Antibody Fv design against a bacterial rubrerythrin family protein

The binder covered a patch of a bacterial rubrerythrin family protein made of two helical stretches and the lysine-rich loop after the second. Nothing was assayed, and all structures and effects on binding here are a model's predictions.

Target sequence: MSTVKKTTNLTPEMKDSDFHKFFIEEIQDIYWAETHLVKALPKMQKAATSKQLAKAIEKHLEETKKHVETLEKVFELLEEKAKAKKCEAMAGLLEEGNSIIEDTDKDTMTRDAGIILAAQKVEHYEIATYGTLRVFAQHMGHTEIYDLLSETLENEKATDVALTELAENFVNEEAVAE

Starting Fv: VH: DVQLQESGPSLVKPSQTLSLTCSVTGDKVEWLQLSWIRKFPGNRLEYMGFVGPAGLIYYNPSLKSRISITRDTSKNQYYLDLNSVTTEDTATYYCANLEDGYWGQGTLVTVSA VL: DIVLTQSPATLSVTPGNSVSLSCRASQSVSNDLHWYQQKSHESPRLLIKYATDRMSGIPSRFSGSGSGTDFTLSINSVETEDFGMYFCQQDNSLPDTFGGGTKLEIK

Backbone model:
Amino acid sequence: MSTVKKTTNLTPEMKDSDFHKFFIEEIQDIYWAETHLVKALPKMQKAATSKQLAKAIEKHLEETKKHVETLEKVFELLEEKAKAKKCEAMAGLLEEGNSIIEDTDKDTMTRDAGIILAAQKVEHYEIATYGTLRVFAQHMGHTEIYDLLSETLENEKATDVALTELAENFVNEEAVAE
Amino acid sequence: DVQLQESGPSLVKPSQTLSLTCSVTGDKVEWLQLSWIRKFPGNRLEYMGFVGPAGLIYYNPSLKSRISITRDTSKNQYYLDLNSVTTEDTATYYCANLEDGYWGQGTLVTVSA
Amino acid sequence: DIVLTQSPATLSVTPGNSVSLSCRASQSVSNDLHWYQQKSHESPRLLIKYATDRMSGIPSRFSGSGSGTDFTLSINSVETEDFGMYFCQQDNSLPDTFGGGTKLEIK
């Protein structure tokens, strides 16, 4: 059996389809989200009290930069402009994260618990988005894009698991004791 | 806020390479999609190309192999090189982030013997 | 390339009156049509994004309408600082393209 070829299905019929145009718009949406998350993560890292959370956020910042790179590769494969369209969901989630930092005292584990709350909302938004978009890509015959989006999806899932472990095994217990 | 500022020579001789620098403050070049646009005498604007946040490059086919856009993240700058210029390349050159509507002040480059 | 045709090329108006500027695209650009103002010796200023979304700090007398191929920038009660050039831009398809501009001048 031959291996599955890495392809992008750009027939004239596919390019003109409403579903493909919708897919491109949703890629533009998550591109906005990832580029703005790159900007937001250093602020969350600086606000973190515990070294464990600061280190987790630093690691995810580097991963998120790679997600942006992956999305730029996706645009290249689609033969589309790498164009961001405002993601209202991520904009709202990032604003809530800023409010949590503003409304908690510096150098507290309560702030760290709040930062994890905000960060996990972000991760679940991304998990939902990448999970859906990779399946769209698969059904349209964009097999290389399916693989690329799947790699990002697994990274987002791993980050969510790491944040849960940090919260449940350390941060929340310390926040309660405050 | 993001600010962009073009710098480079105002006069270039035909057949030479036009080289411009855009200096960015208020954000990092690796976080922005950064474009070059030029305005010809007579107010016609031409989109020249961009570099994306993760390094994706686009060049307008009208400029084909004459154009190069690069960046230096340690200096927070990006660059335009336009090879083999003619008098038809006389224009005001802008660096821009079109997503948010940030433009530099523009620099007039005249190509003449 | 998508051609954007702006009309009229020049529009003379007495301050206090209202005007409409037209931009027509050679094929649909959905709502990916943006409006700029450029005064002499200044860089372009983004007024309207996505056909209708007024940028922060832009006076409410500016409004945009249209979708697809036909777009309009409206200025209600033109003020003296509004005189200058106006351009439309599309980024629906690469390369981005700009209209030829409308010069708004005092009558």

Numbering runs sequentially along each chain. At the start, the heavy chain lay across the target's helices, around Y31, K39 and E72, while the light chain met the target's loop at K81, K83 and K85. Each step was made on the reference, the best design up to that point, and compared with it.

Step 1. Heavy-chain K28L/W31H altered CDR-H1, where K28 had no lasting contact and W31 rested against target V38 and K39. Introduced into the starting design, the pair produced a predicted gain in binding and became the reference. H31 kept the K39 contact and L28 stayed clear of the target. A large ring was apparently unnecessary at position 31, but the contacts did not explain the gain.

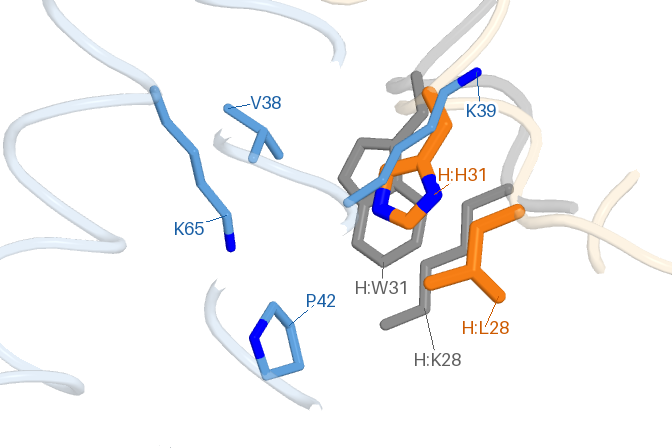
Heavy-chain K28L/W31H near target V38 and K39, with old side chains in gray, new ones in orange and target residues in blue. Throughout, dashed lines are the polar contacts of just the one model drawn; only those that persist from model to model count as bonds in the text.

Step 2. Heavy-chain E99D/light-chain L94I changed both third CDRs. E99 had grazed target W32, H36 and A84, and L94 had leaned on target K81. Put simply, the variant was predicted to stick less tightly, and it was dropped. D99 brushed target K83 and A84, I94 added target E80, and heavy-chain Q33 and F50 picked up target Y31 and A82, respectively. The shorter acid may have cost more, by falling short of W32 and H36, than these additions returned.

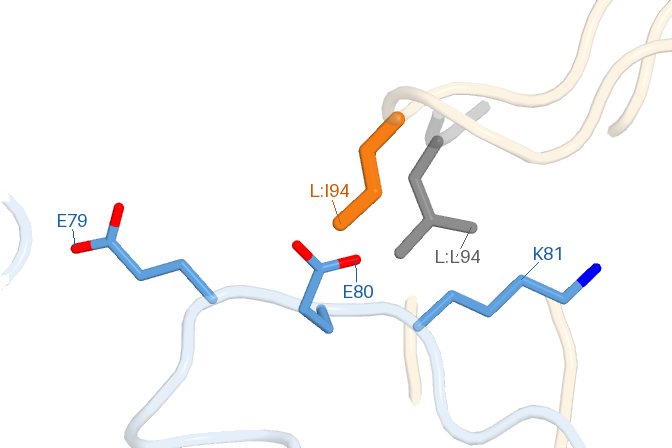
Light-chain L94I beside target E79, E80 and K81.

Step 3. Heavy-chain L56A/light-chain D91S shortened two interface residues. L56, in CDR-H2, had lain against target E72 and E76, with a backbone hydrogen bond to E72. D91, in CDR-L3, had held target K83 through a salt bridge, packing and a backbone hydrogen bond. In this variant, predicted recognition was far poorer, and the reference stood. No reliable complex emerged. Alanine offers little surface and serine no charge, so either could have been responsible.

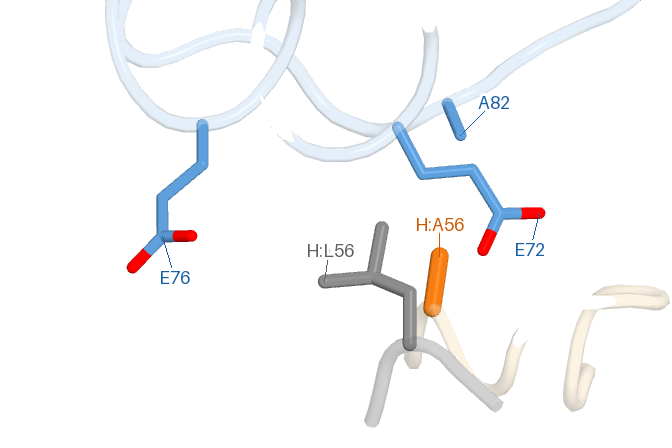
Heavy-chain L56A with target E72, E76 and A82.

Step 4. Heavy-chain G55S/light-chain L94R replaced a glycine that skimmed target E72 and the leucine against target K81. Modeling suggested that the binder lost affinity, so neither replacement was kept. S55 still only skimmed E72, while R94 lay along target E80 and K81 and hydrogen-bonded to the backbone of target E79. A positive charge beside a lysine-rich loop may have outweighed that new bond.

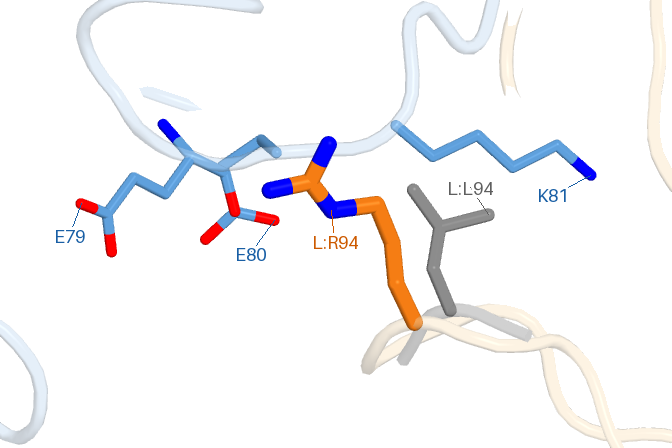
Light-chain L94R next to target E79, E80 and K81.

Step 5. Heavy-chain Q33R/P53F replaced a CDR-H1 glutamine bonded to the backbone of target A82 and a CDR-H2 proline resting on target Y31. When both were introduced, the predicted complex was much weaker, and the pair was discarded. The binder could not be placed with confidence. Both larger residues may have crowded the interface, and arginine would bring positive charge near the target's lysines.

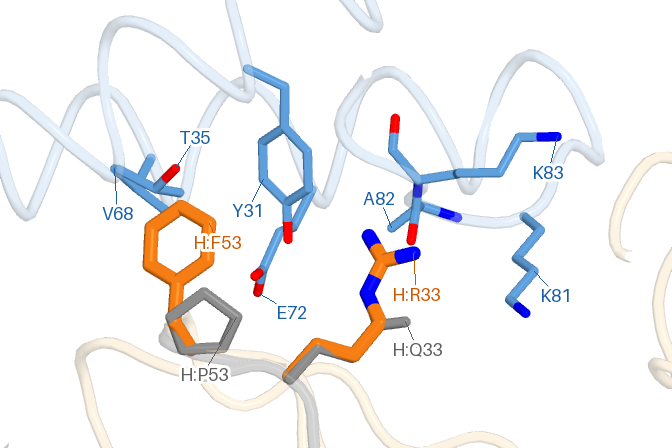
Heavy-chain Q33R/P53F laid onto the earlier design's pose, with target Y31, T35, K81 and A82.

Step 6. Light-chain Y50W/D91Y changed the CDR-L2 tyrosine against target K85 and the aspartate paired with target K83. The resulting binder was expected to bind far less avidly than the reference, which was retained. Its position on the target was uncertain. Added bulk at both sites, together with the missing acid, probably suited the loop poorly.

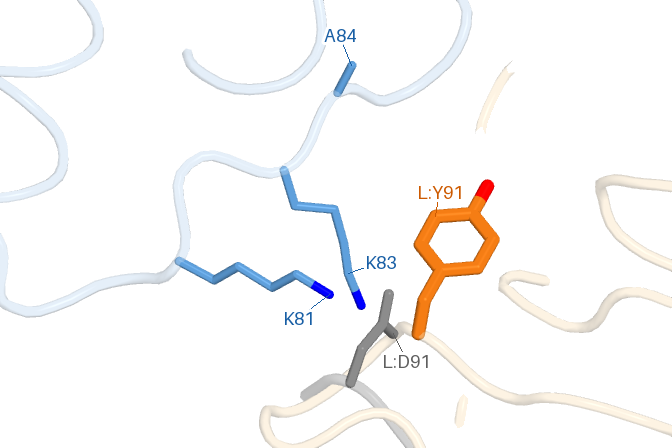
Light-chain D91Y near target K81, K83 and A84.

Step 7. Light-chain D32L/Y50F removed the CDR-L1 acid that bridged target K83 and K85, and the hydroxyl of the ring against K85. Introduced into the reference, these replacements produced a large predicted loss in binding and were not kept. Modeling found no dependable arrangement. Losing the charge seemed the likelier cause, since phenylalanine preserves the ring, but neither was tested alone.

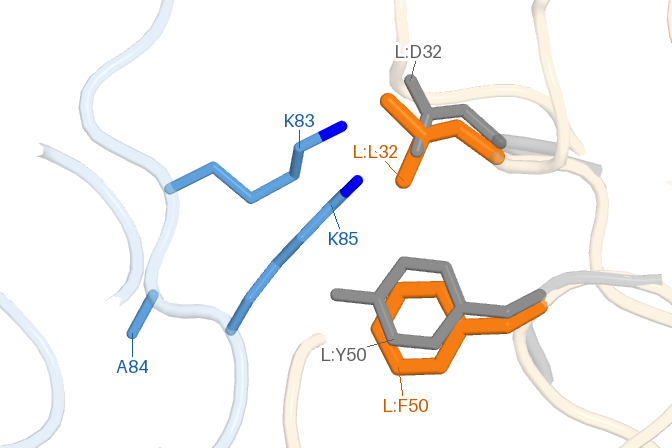
Light-chain D32L/Y50F overlaid on the earlier design's pose, with target K83, A84 and K85.

Step 8. Heavy-chain G52M/G55I gave side chains to two CDR-H2 glycines that had only brushed target E72. Put simply, the pair was predicted to make the binder stick much more tightly, and this became the reference. M52 settled among target Y31, E72, F75 and A82. I55 lay against target E69 and bonded through its backbone to E72. Filling space at position 52 and gaining that bond could both have helped.

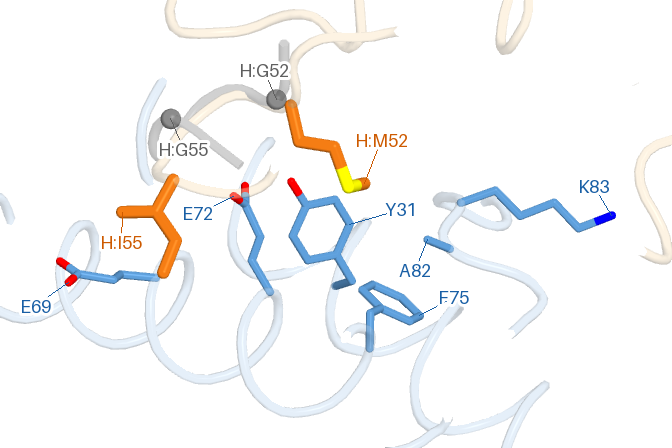
Heavy-chain G52M/G55I among target Y31, E69, E72, F75 and A82.

Step 9. Heavy-chain L32F/I55V enlarged a CDR-H1 leucine with no persistent target contact and trimmed the isoleucine beside target E69 and E72. In this variant, modeled recognition was far poorer than in the reference, which stayed. No trustworthy binding mode was found. The earlier contacts did not explain so large an effect from such modest changes.

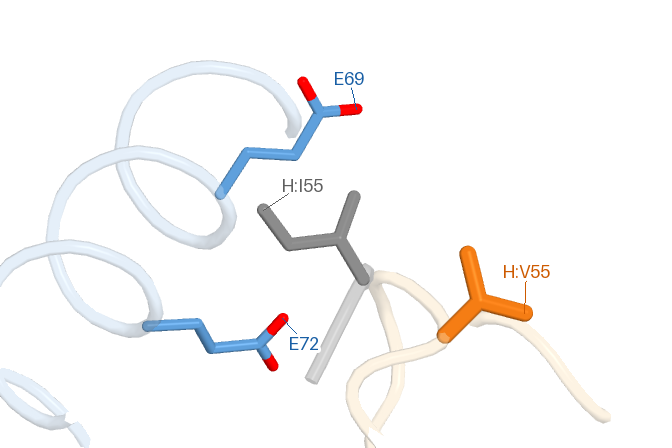
Heavy-chain I55V beside target E69 and E72.

Step 10. Heavy-chain M52N/I55R replaced the methionine among target Y31, E72, F75 and A82 and the isoleucine against target E69. Modeling suggested that the binder lost much of its affinity, and the pair was set aside. The complex could not be modeled reliably. Asparagine may have been too polar for the partly aromatic pocket, and nearby target glutamates were apparently not enough for arginine to compensate.

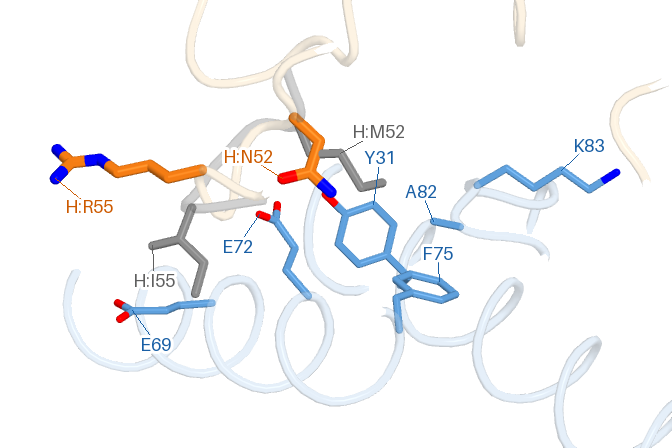
Heavy-chain M52N/I55R placed on the earlier design's pose, with target Y31, E69, E72 and F75.

Step 11. Heavy-chain L32K/L56V changed the CDR-H1 leucine that stayed off the target and the CDR-H2 leucine covering target E72 and E76. When they were introduced, the computed complex was much weaker, leaving the reference unchanged. No convincing placement resulted. Lysine may have unsettled CDR-H1, or the shorter, branched valine may have fitted the helix poorly.

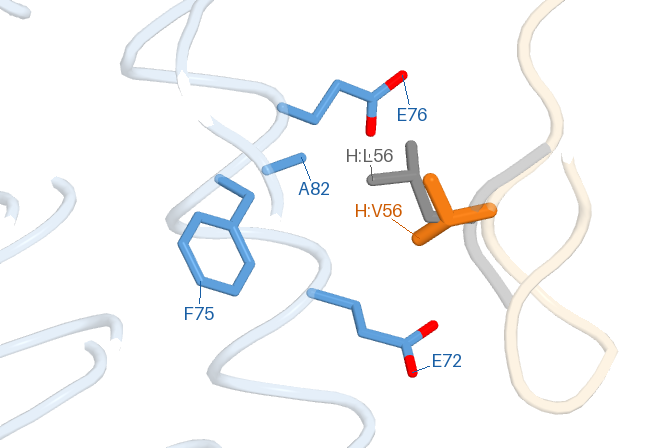
Heavy-chain L56V superimposed on the earlier design's pose, with target E72, F75 and E76.

Step 12. Heavy-chain I55G/L56S reduced two neighbors that had bonded to target E72 through their backbones and covered target E69, E72 and E76. This binder was expected to bind far less avidly than the reference and was not carried forward. Its docking was unresolved. With every L56 replacement so far accompanying a large loss, the missing leucine was the stronger suspect.

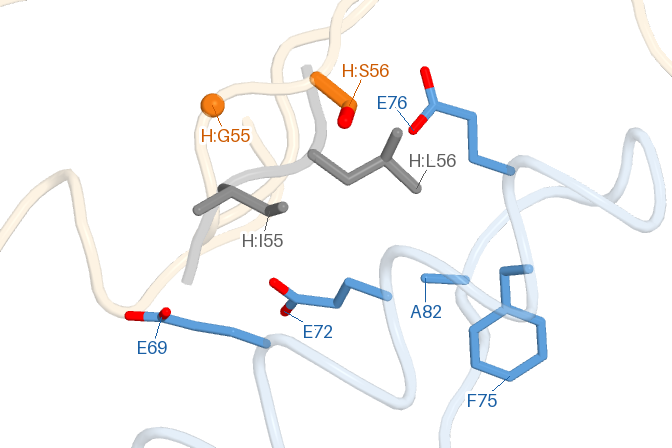
Heavy-chain I55G/L56S with target E69, E72 and E76.

Step 13. Heavy-chain M52A/L98D shortened the methionine among target Y31, E72, F75 and A82 and put an acid in place of a CDR-H3 leucine that had no stable contact. Introduced into the reference, the pair produced a predicted gain in binding and was adopted. A52 touched only E72, D98 formed a salt bridge with target K81, and heavy-chain F50 came against K81 too. The extra acid plausibly suited the basic loop, and methionine's reach appeared dispensable.

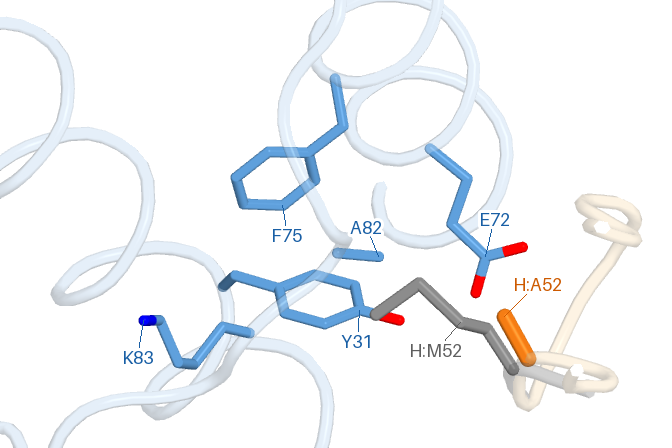
Heavy-chain M52A facing target Y31, E72, F75 and A82.

Step 14. Heavy-chain I55G/light-chain L94N removed the isoleucine, by then against target E69 and K73 and backbone-bonded to E72, and replaced the leucine on target K81. Put simply, the binder was predicted to stick more tightly, and it became the reference. G55 kept the backbone bond, heavy-chain A54 gained contact with E72, and N94 still met K81. However, heavy-chain D98 and light-chain D91 lost salt bridges to K81, so the contacts explained the gain poorly. Glycine may have let CDR-H2 sit closer.

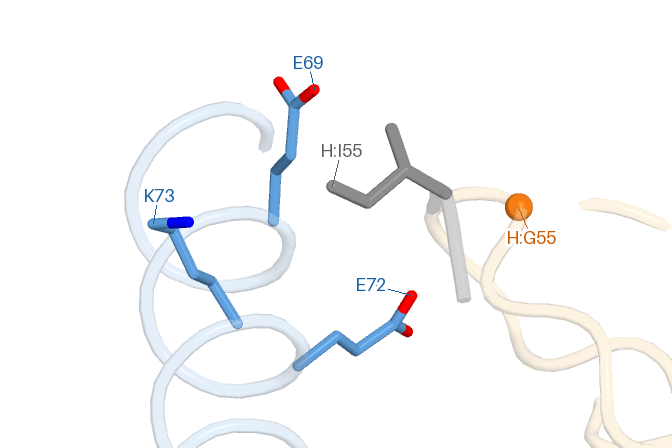
Heavy-chain I55G near target E69, E72 and K73.

Step 15. Heavy-chain L56I/light-chain D91N made conservative replacements of the leucine on target E72 and E76 and the aspartate that touched target K81 and bridged K83. In this variant, predicted recognition was far poorer, and the reference was kept. I56 preserved leucine's contacts, whereas N91 retained only the backbone bond to K83. Heavy-chain Q33 lost its bond to target A82, and light-chain Y50 gained one to the backbone of target A84. The contacts pointed toward the neutralized acid, though isoleucine's shape may also have mattered.

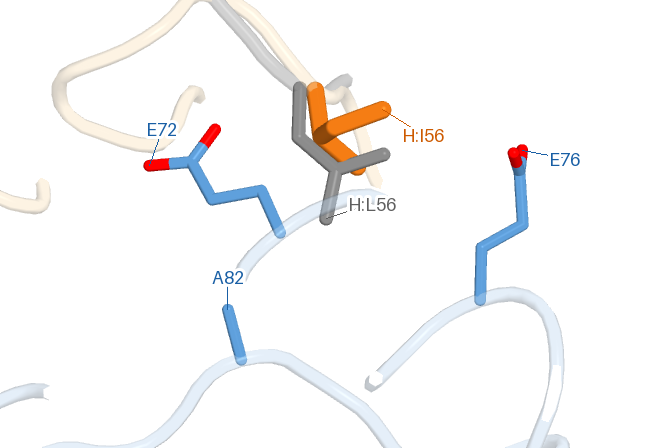
Heavy-chain L56I against target E72, E76 and A82.

Step 16. Heavy-chain L32Y/G55N replaced a leucine that now grazed target K39 and the glycine bonded to target E72. Modeling suggested that the binder roughly retained its affinity, so the reference stayed. Y32 likewise grazed K39, N55 only brushed E72, and heavy-chain D27 lost its salt bridge to K39. Those lost bonds were apparently minor or offset in some way the contacts did not show.

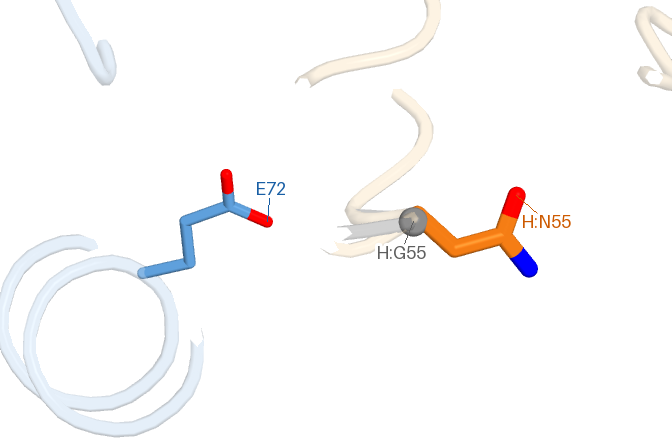
Heavy-chain G55N beside target E72.

Step 17. Heavy-chain H31V/light-chain D91Y replaced the histidine on target K39 and the aspartate at target K81 and K83. When both were introduced, the predicted complex was weaker, and they were dropped. V31 still met K39. Y91 kept the packing and backbone bond at K83, but not the salt bridge or the K81 contact. Heavy-chain Q33 and E99 lost hydrogen bonds to target A82 and W32, respectively. The missing charge was again a likely contributor.

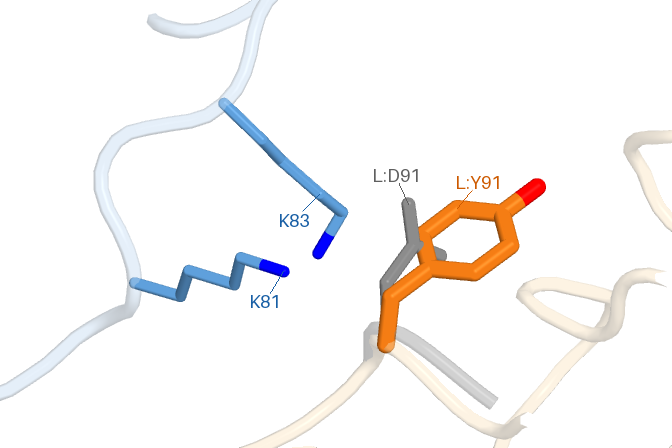
Light-chain D91Y with target K81 and K83.

The best design overall came from step 14 and was predicted to bind far better than the start, with a confidently modeled interface. It carried heavy-chain K28L/W31H/G52A/L98D and light-chain L94N, with heavy-chain position 55 back at glycine.

Final Fv: VH: DVQLQESGPSLVKPSQTLSLTCSVTGDLVEHLQLSWIRKFPGNRLEYMGFVAPAGLIYYNPSLKSRISITRDTSKNQYYLDLNSVTTEDTATYYCANDEDGYWGQGTLVTVSA VL: DIVLTQSPATLSVTPGNSVSLSCRASQSVSNDLHWYQQKSHESPRLLIKYATDRMSGIPSRFSGSGSGTDFTLSINSVETEDFGMYFCQQDNSNPDTFGGGTKLEIK

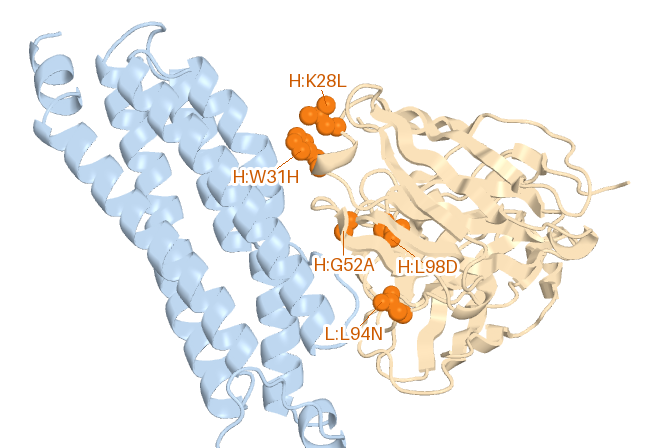
The whole final complex, with the target pale blue, the binder pale orange and side chains that differ from the start as orange spheres.

Although replacements were only ever tested in pairs, the predictions favored an acidic surface against the target's loop. Light-chain D32 paired with target K83 and K85, D91 with K83, and D96 with K81. Light-chain Y50 lay against K85, and heavy-chain F50 and light-chain N94 against K81. Heavy-chain Q33 bonded to the backbone of target A82.

On the helices, the predictions favored a compact CDR-H2 around target E72: small heavy-chain A52, P53, A54 and G55, followed by L56, with backbone hydrogen bonds from positions 54 to 56. Position 55 could accept several side chains but did not need one. Heavy-chain D27 and H31 met target K39, and the longer acid at heavy-chain E99 reached target W32 and H36.

The predictions argued against neutralizing light-chain D32 or D91 and against replacing heavy-chain L56, even with isoleucine. They also disfavored the variants with arginine near the target's lysines, a polar residue at heavy-chain position 52, or larger rings at heavy-chain 53 or light-chain 50.